# Shaping a minibinder against a DUF4240 protein

The binder covers a stretch of strands and loops on a DUF4240 domain-containing protein from Thermoactinomycetaceae. This surface mixes hydrophobic side chains, charged groups and exposed backbone.

Target sequence: MLAEWLITEYEQNGHLAAEGEVYLPVSAIHEFVKDCVDLNIAIIGLDYVLKQDENFYIRLNSLDCSEILASFTDWNSLVEYCNHIVLSNIEGEQTSENMEYFIPIMIEEFNWRISHLL

Starting binder, 89 residues: PSNATVVGDDGEHIRLEVPDPADPDRVFVVLVRRDGNGDPYARAALVPRPDAAPVQEGDLNTPMPRSVLRDFREAVAAHLGIDLVRFAQ

All structures here are computer models, and the effects on binding are predicted from them rather than measured. Each step makes replacements in the best design so far, and they carry forward only if the binder improves.

## Tyr41 to Ile

Can isoleucine stand in for a tyrosine on the binder's fourth strand? The modelled interaction gets weaker. Tyr41 rests against target Leu50, Tyr57 and Arg59, which a smaller side chain may cover less well, but the variant cannot be placed reliably enough to tell.

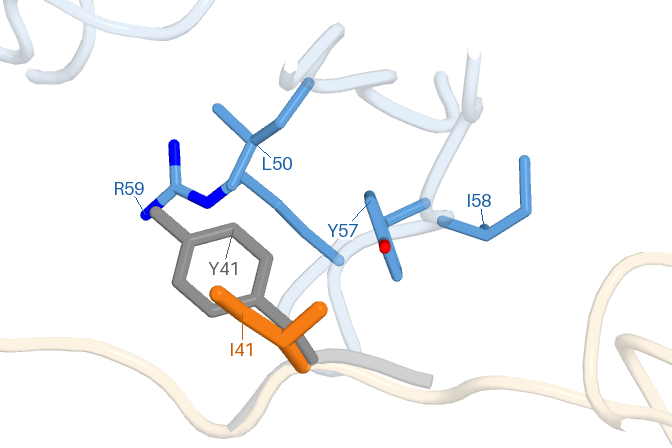
Tyr41 to Ile, with the old side chain gray, the new one orange, and target Leu50, Tyr57, Ile58 and Arg59 blue. In every panel, a dashed line is a polar contact in that particular model; the description keeps to bonds found in a majority of the models.

## Tyr41 to Ile, Phe87 to Arg

What if that replacement comes with an arginine on the fifth strand? The pair is predicted to strengthen binding greatly and is kept. Phe87 had no stable partner, whereas Arg87 forms salt bridges with target Asp64 and Glu67. Ile41 retains target Tyr57 and Arg59 but loses Leu50. Since isoleucine alone does worse, the gain points to the arginine.

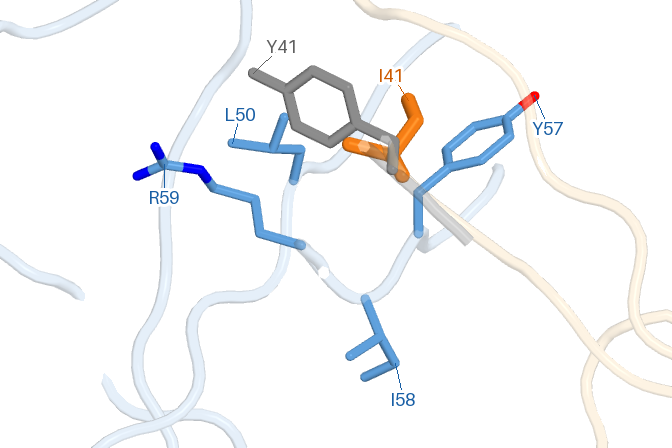
Tyr41 to Ile beside target Leu50, Tyr57 and Arg59.

## Phe72 to Val

How does valine fare in place of a ring on the binder's helix? It outperforms in silico and stays. Either side chain touches target Leu60, but binder Asn61 now hydrogen-bonds to the backbone of target Phe56, and binder Leu84 meets target Asn61. Less bulk may let these regions settle closer.

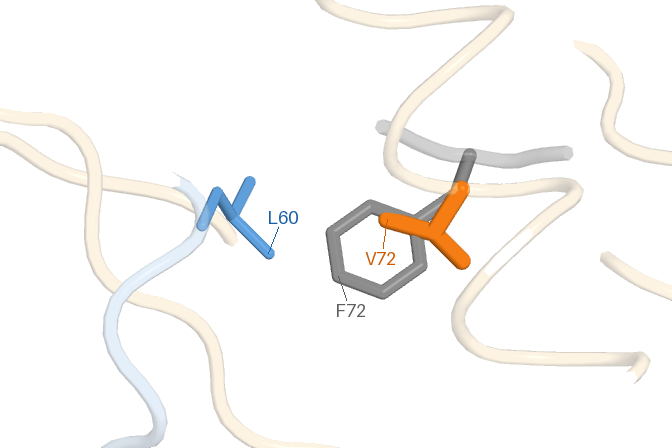
Phe72 to Val beside target Leu60.

## Ala42 to Val, Arg43 to Glu, Arg73 to Asp

What happens when two arginines turn acidic and an alanine grows? Predicted binding weakens sharply, and no reliable arrangement emerges. Previously, Ala42 paired with the backbone of target Ile58, Arg43 lay against target Asn55 and Tyr57, and Arg73 bridged to target Asp47. Repulsion from Asp47 is plausible, though the replacements cannot be separated.

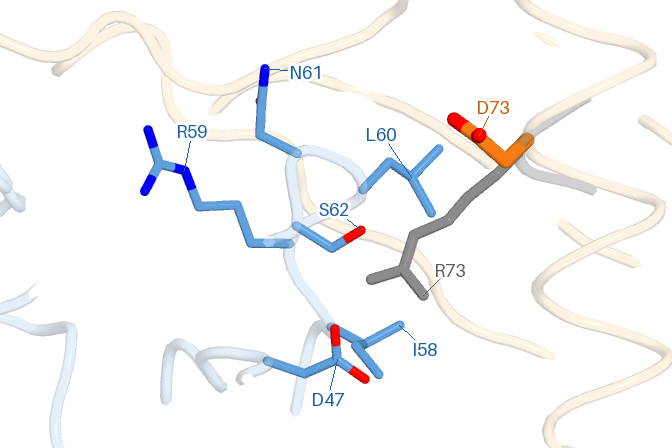
Arg73 to Asp, superimposed on the earlier pose, near target Asp47, Arg59 and Leu60.

## Asp35 to Gly, Ile41 to Lys, Arg66 to Val

How does rearranging these charges play out? The variant underperforms badly in silico. Lys41 gains a salt bridge with target Glu97, but Val66 gives up the arginine's bridge to target Asp47 and its contact with Ile105. Gly35 loses a faint touch on target Met99, and the binder shifts. The new charge pair apparently cannot offset the rest.

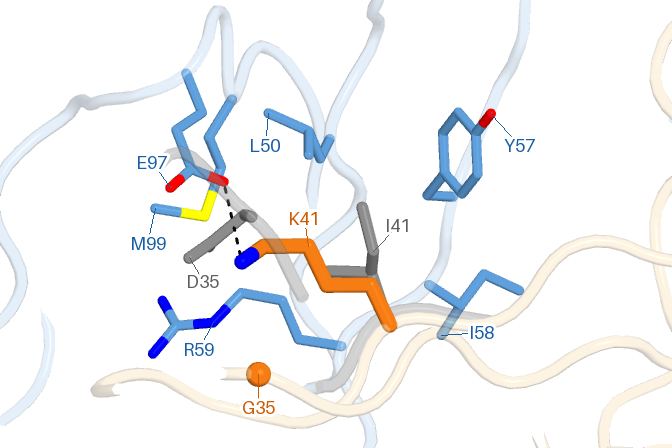
Ile41 to Lys and Asp35 to Gly near target Tyr57, Glu97 and Met99.

## Pro63 to Met, Leu84 to Tyr, Arg86 to Tyr

What do a loop methionine and two tyrosines near the binder's tail do? Together they are expected to help, and all carry forward. Position 63 trades target Ala18 for a light touch on Tyr23. The tyrosines preserve backbone hydrogen bonds to target Ser62 and Asp64, and packing against Leu60, Asn61 and Leu63. These contacts do not explain the gain.

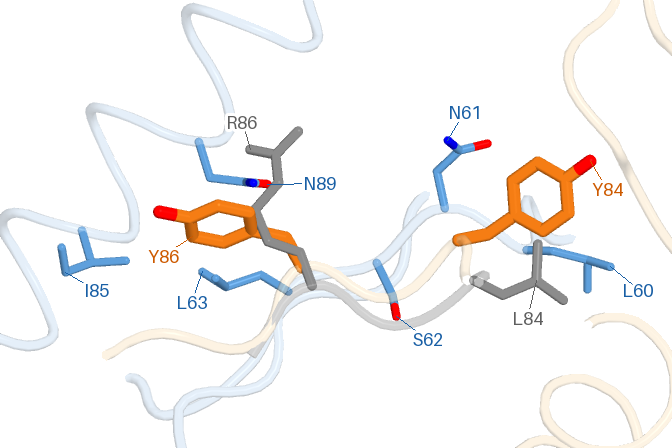
Arg86 to Tyr and Leu84 to Tyr along target Leu60 through Leu63.

## Glu57 to Pro

Does a rigid proline in this binder loop matter? Predicted binding is about unchanged, so glutamate stays. Glu57 only grazes target Tyr57, and proline finds no lasting contact, so there seems little to lose.

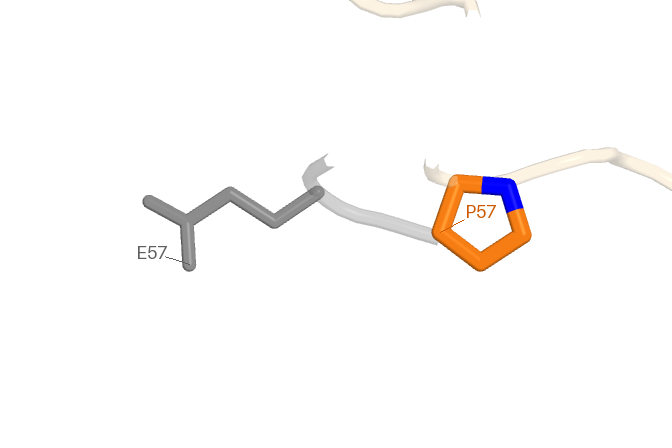
Glu57 to Pro, with the old binder superimposed on the new pose.

## Tyr84 to Leu, Val85 to Ile

What follows from restoring leucine and enlarging its neighbour? The combination is predicted to weaken binding. Leu84 keeps the tyrosine's contacts with target Leu60, Asn61 and Ser62, while position 85 remains marginal, skimming target Ser62 and Asp64. The contacts leave the cause unclear.

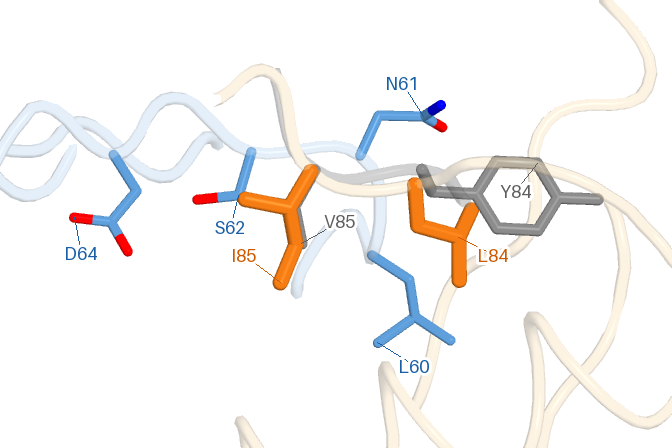
Tyr84 to Leu and Val85 to Ile near target Leu60, Ser62 and Asp64.

## Arg43 to Ile

Does this fourth-strand position need its charge? The modelled interaction holds level, and arginine remains. Isoleucine lies against target Asn55 and Tyr57 just as arginine does, suggesting that packing matters more than charge here.

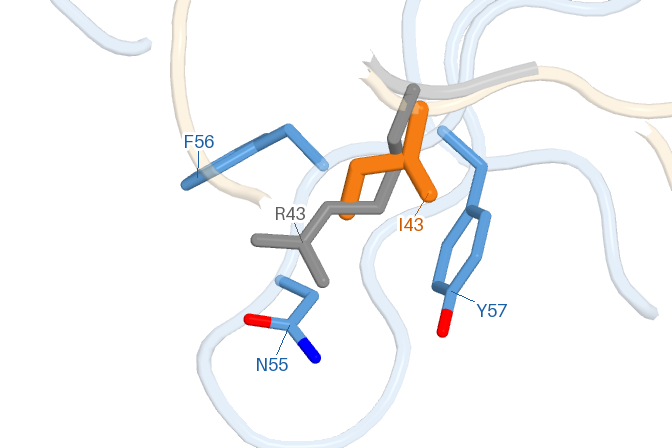
Arg43 to Ile beside target Asn55, Phe56 and Tyr57.

## Arg87 to Asn

Can a neutral polar side chain serve on the fifth strand? The modelled interaction gets much weaker. Arg87's salt bridge with target Asp64 gives way to a hydrogen bond with Glu67. This acidic patch probably favors arginine's charge and reach, and asparagine has neither.

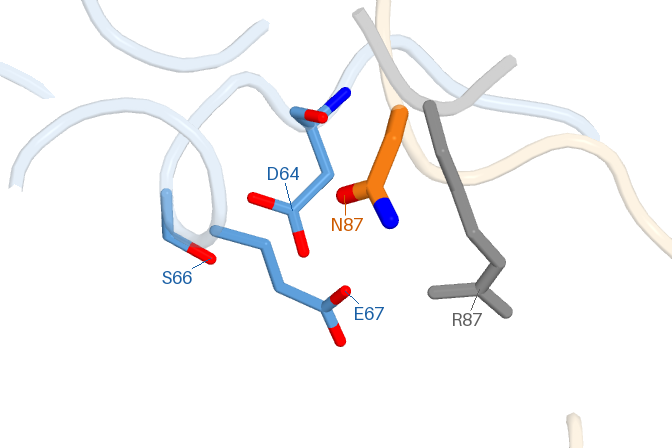
Arg87 to Asn near target Asp64, Ser66 and Glu67.

## Asn37 to Asp

What does an acid do in this peripheral binder loop? It is expected to hurt. Asn37 brushes target Thr95 through Asn98, while aspartate holds no consistent contact. The side chains are similar in shape, so repulsion from target Glu97 is a reasonable guess.

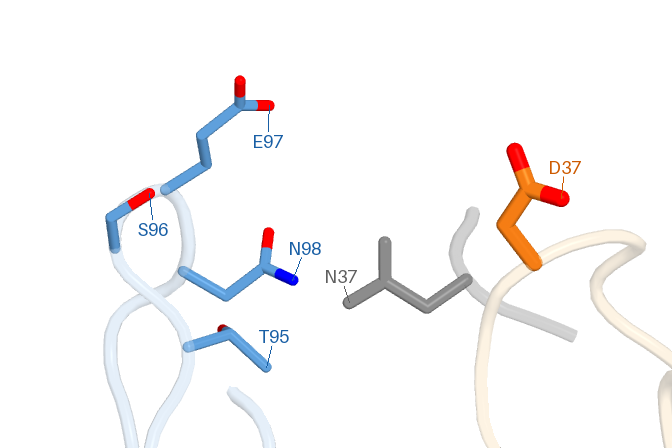
Asn37 to Asp near target Thr95 through Asn98.

## Arg43 to Leu, Tyr86 to Ile, Ala88 to Lys

How do two aliphatic side chains and a tail lysine fare? They underperform by a wide margin in silico. Ile86 keeps its backbone bonds but loses the tyrosine's contact with target Leu63. Lys88 loses alanine's backbone bond to target Asp64 and its fit against Cys65, while Leu43 lets go of target Asn55. A poorly seated tail may contribute, but no replacement is isolated.

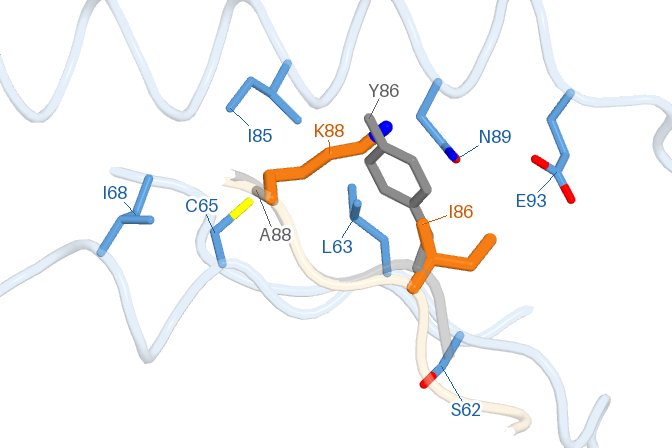
Tyr86 to Ile and Ala88 to Lys near target Leu63, Cys65 and Ile68.

## Asn37 to His, Ala42 to Phe, Arg73 to Gln

What if two rings arrive while a helix arginine turns neutral? Predicted binding weakens. His37 stays peripheral, and Phe42 adds packing against target Ile58 and Leu60. Gln73 hydrogen-bonds to target Leu60 and Ser62 but cannot keep the salt bridge with Asp47. That loss may matter, even though binder Arg70 now reaches the same acid.

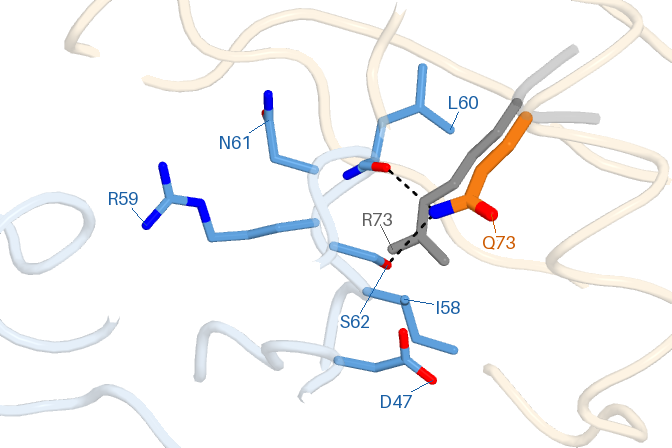
Arg73 to Gln near target Asp47, Leu60 and Ser62.

## Met63 to Tyr, Leu69 to Arg

How does the target receive polar groups at two hydrophobic binder positions? The modelled interaction gets stronger, and both replacements are kept. Where methionine only brushed target Tyr23, Tyr63 covers target Ala17, Ala18 and Glu21, hydrogen-bonding to that glutamate. Arg69 preserves leucine's contact with target Ile58 and adds salt bridges to Glu21 and Asp47. Each combines packing with polar bonding, so either could drive the gain.

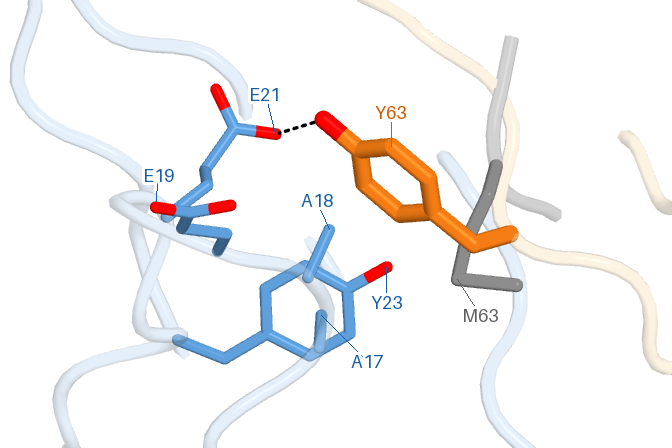
Met63 to Tyr near target Ala17, Ala18, Glu21 and Tyr23.

## Arg43 to Val

Is a short, branched side chain enough at position 43? It performs about equally in silico and is not adopted. Valine still touches target Tyr57 but loses Asn55. Binder Glu57 takes over hydrogen bonding to that tyrosine, perhaps compensating.

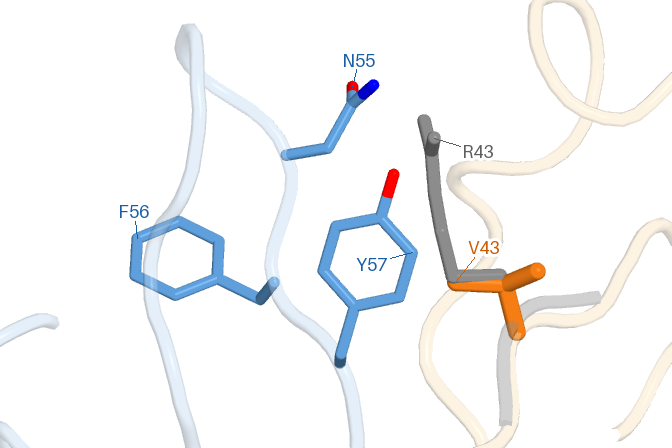
Arg43 to Val beside target Asn55, Phe56 and Tyr57.

## Arg33 to Asn

What comes of shortening this third-strand side chain? Little change in binding is expected, and arginine stays. Its glancing contacts with target Gln52 and Tyr57 vanish and appear dispensable. Binder Pro40 also loses its backbone bond to target Leu60, with no evident penalty.

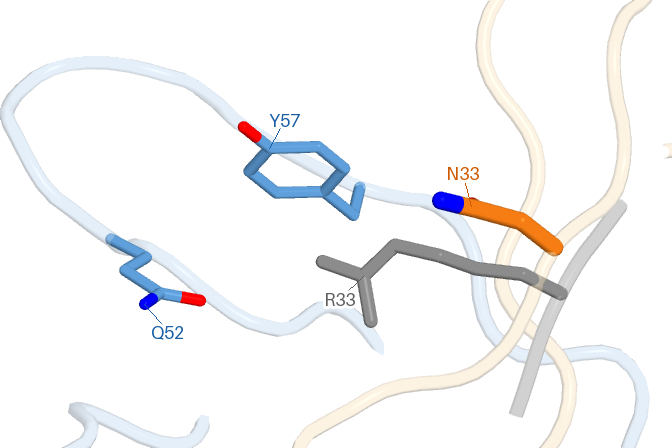
Arg33 to Asn near target Gln52 and Tyr57.

## Val72 to Ile, Arg73 to Tyr

Can the helix take isoleucine and tyrosine side by side? Predicted binding stays about the same, so neither is kept. Ile72 loses valine's faint touch on target Leu60. Tyr73 replaces the salt bridge to target Asp47 with a hydrogen bond and spreads over Ile58, Leu60 and Ser62. A new bridge from binder Arg70 to target Asp64 may also compensate.

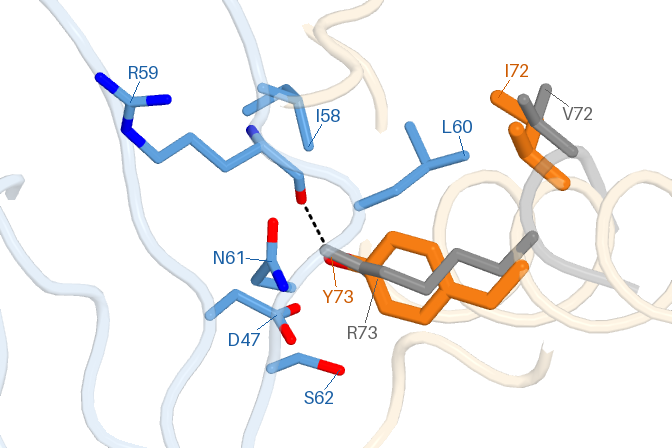
Arg73 to Tyr and Val72 to Ile near target Asp47, Ile58 and Leu60.

## Arg73 to Tyr, Val85 to Ala

And if that tyrosine comes with alanine on the fifth strand? This pairing is expected to hurt greatly. The binder shifts, and Tyr73 meets target Leu60 and Asn61 without engaging Asp47. Ala85 loses valine's light contacts, and binder Tyr63 loses its hydrogen bond to target Glu21. Tyrosine's fit seems to depend on its surroundings, or alanine may itself unsettle the strand.

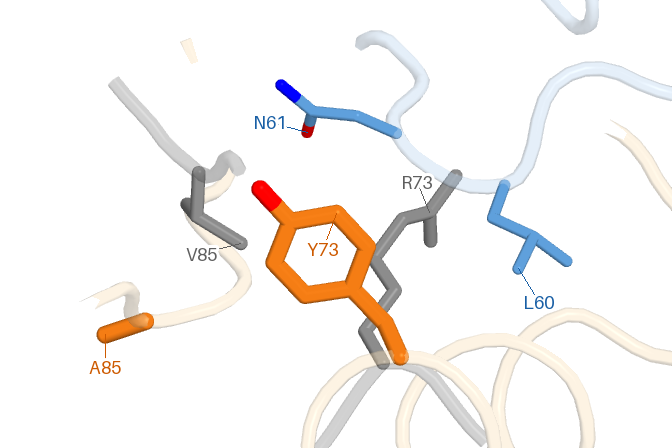
Arg73 to Tyr and Val85 to Ala near target Leu60 and Asn61, with the old binder superimposed on the new pose.

## Asn61 to Ser, Arg73 to Gly

What results from a loop serine and a helix glycine? The modelled interaction gets far weaker. Ser61 swaps a slight contact with target Asn55 for one with Glu19. Gly73 forfeits the bridge to target Asp47 and the hydrogen bonds to the backbone of Arg59 and Leu60. Glycine may also loosen the helix, though its effect is not isolated.

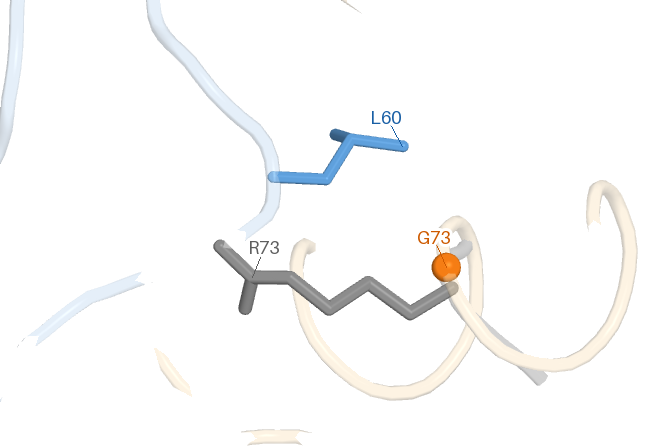
Arg73 to Gly beside target Leu60, with the old binder superimposed on the new pose.

## What this target wants from a binder

The best design overall comes from the step pairing Met63 to Tyr with Leu69 to Arg, and it far outperforms the start in silico. Relative to the start, it carries Tyr41 to Ile, Pro63 to Tyr, Leu69 to Arg, Phe72 to Val, Leu84 to Tyr, Arg86 to Tyr and Phe87 to Arg.

Final sequence: PSNATVVGDDGEHIRLEVPDPADPDRVFVVLVRRDGNGDPIARAALVPRPDAAPVQEGDLNTYMPRSVRRDVREAVAAHLGIDYVYRAQ

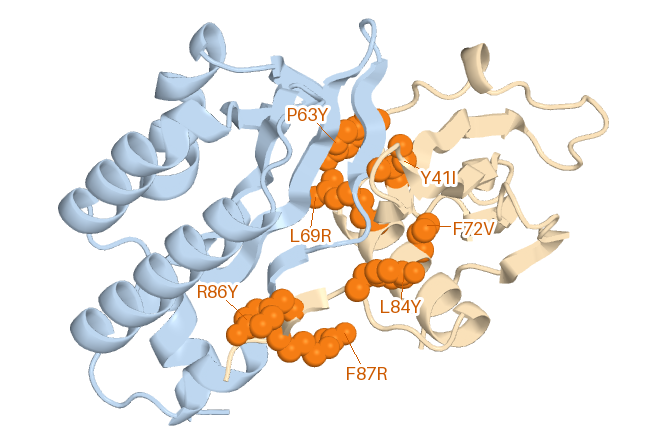
The final complex, with the target pale blue, the binder pale orange, and side chains that differ from the start as orange spheres.

The predictions favor long, positive side chains facing the target's acids. The clearest case is binder Arg87 at target Asp64 and Glu67. Combined replacements also support binder Arg69 and Arg73 around target Asp47, although tyrosine can serve at 73 in one setting.

The favored designs pair backbone with backbone: binder positions 40 and 42 with target Leu60 and Ile58, and positions 84, 86 and 88 with target Ser62 and Asp64. Around this frame, the predictions prefer valine to phenylalanine at binder position 72 and, with less certain individual credit, tyrosines at 63, 84 and 86. Positions 33, 43 and 57 tolerate the single replacements tried.

The predictions argue against an acid at binder position 37 and a short, neutral side chain at 87. They also disfavor combinations that detach position 73 from target Asp47 or disturb the tail's backbone pairing.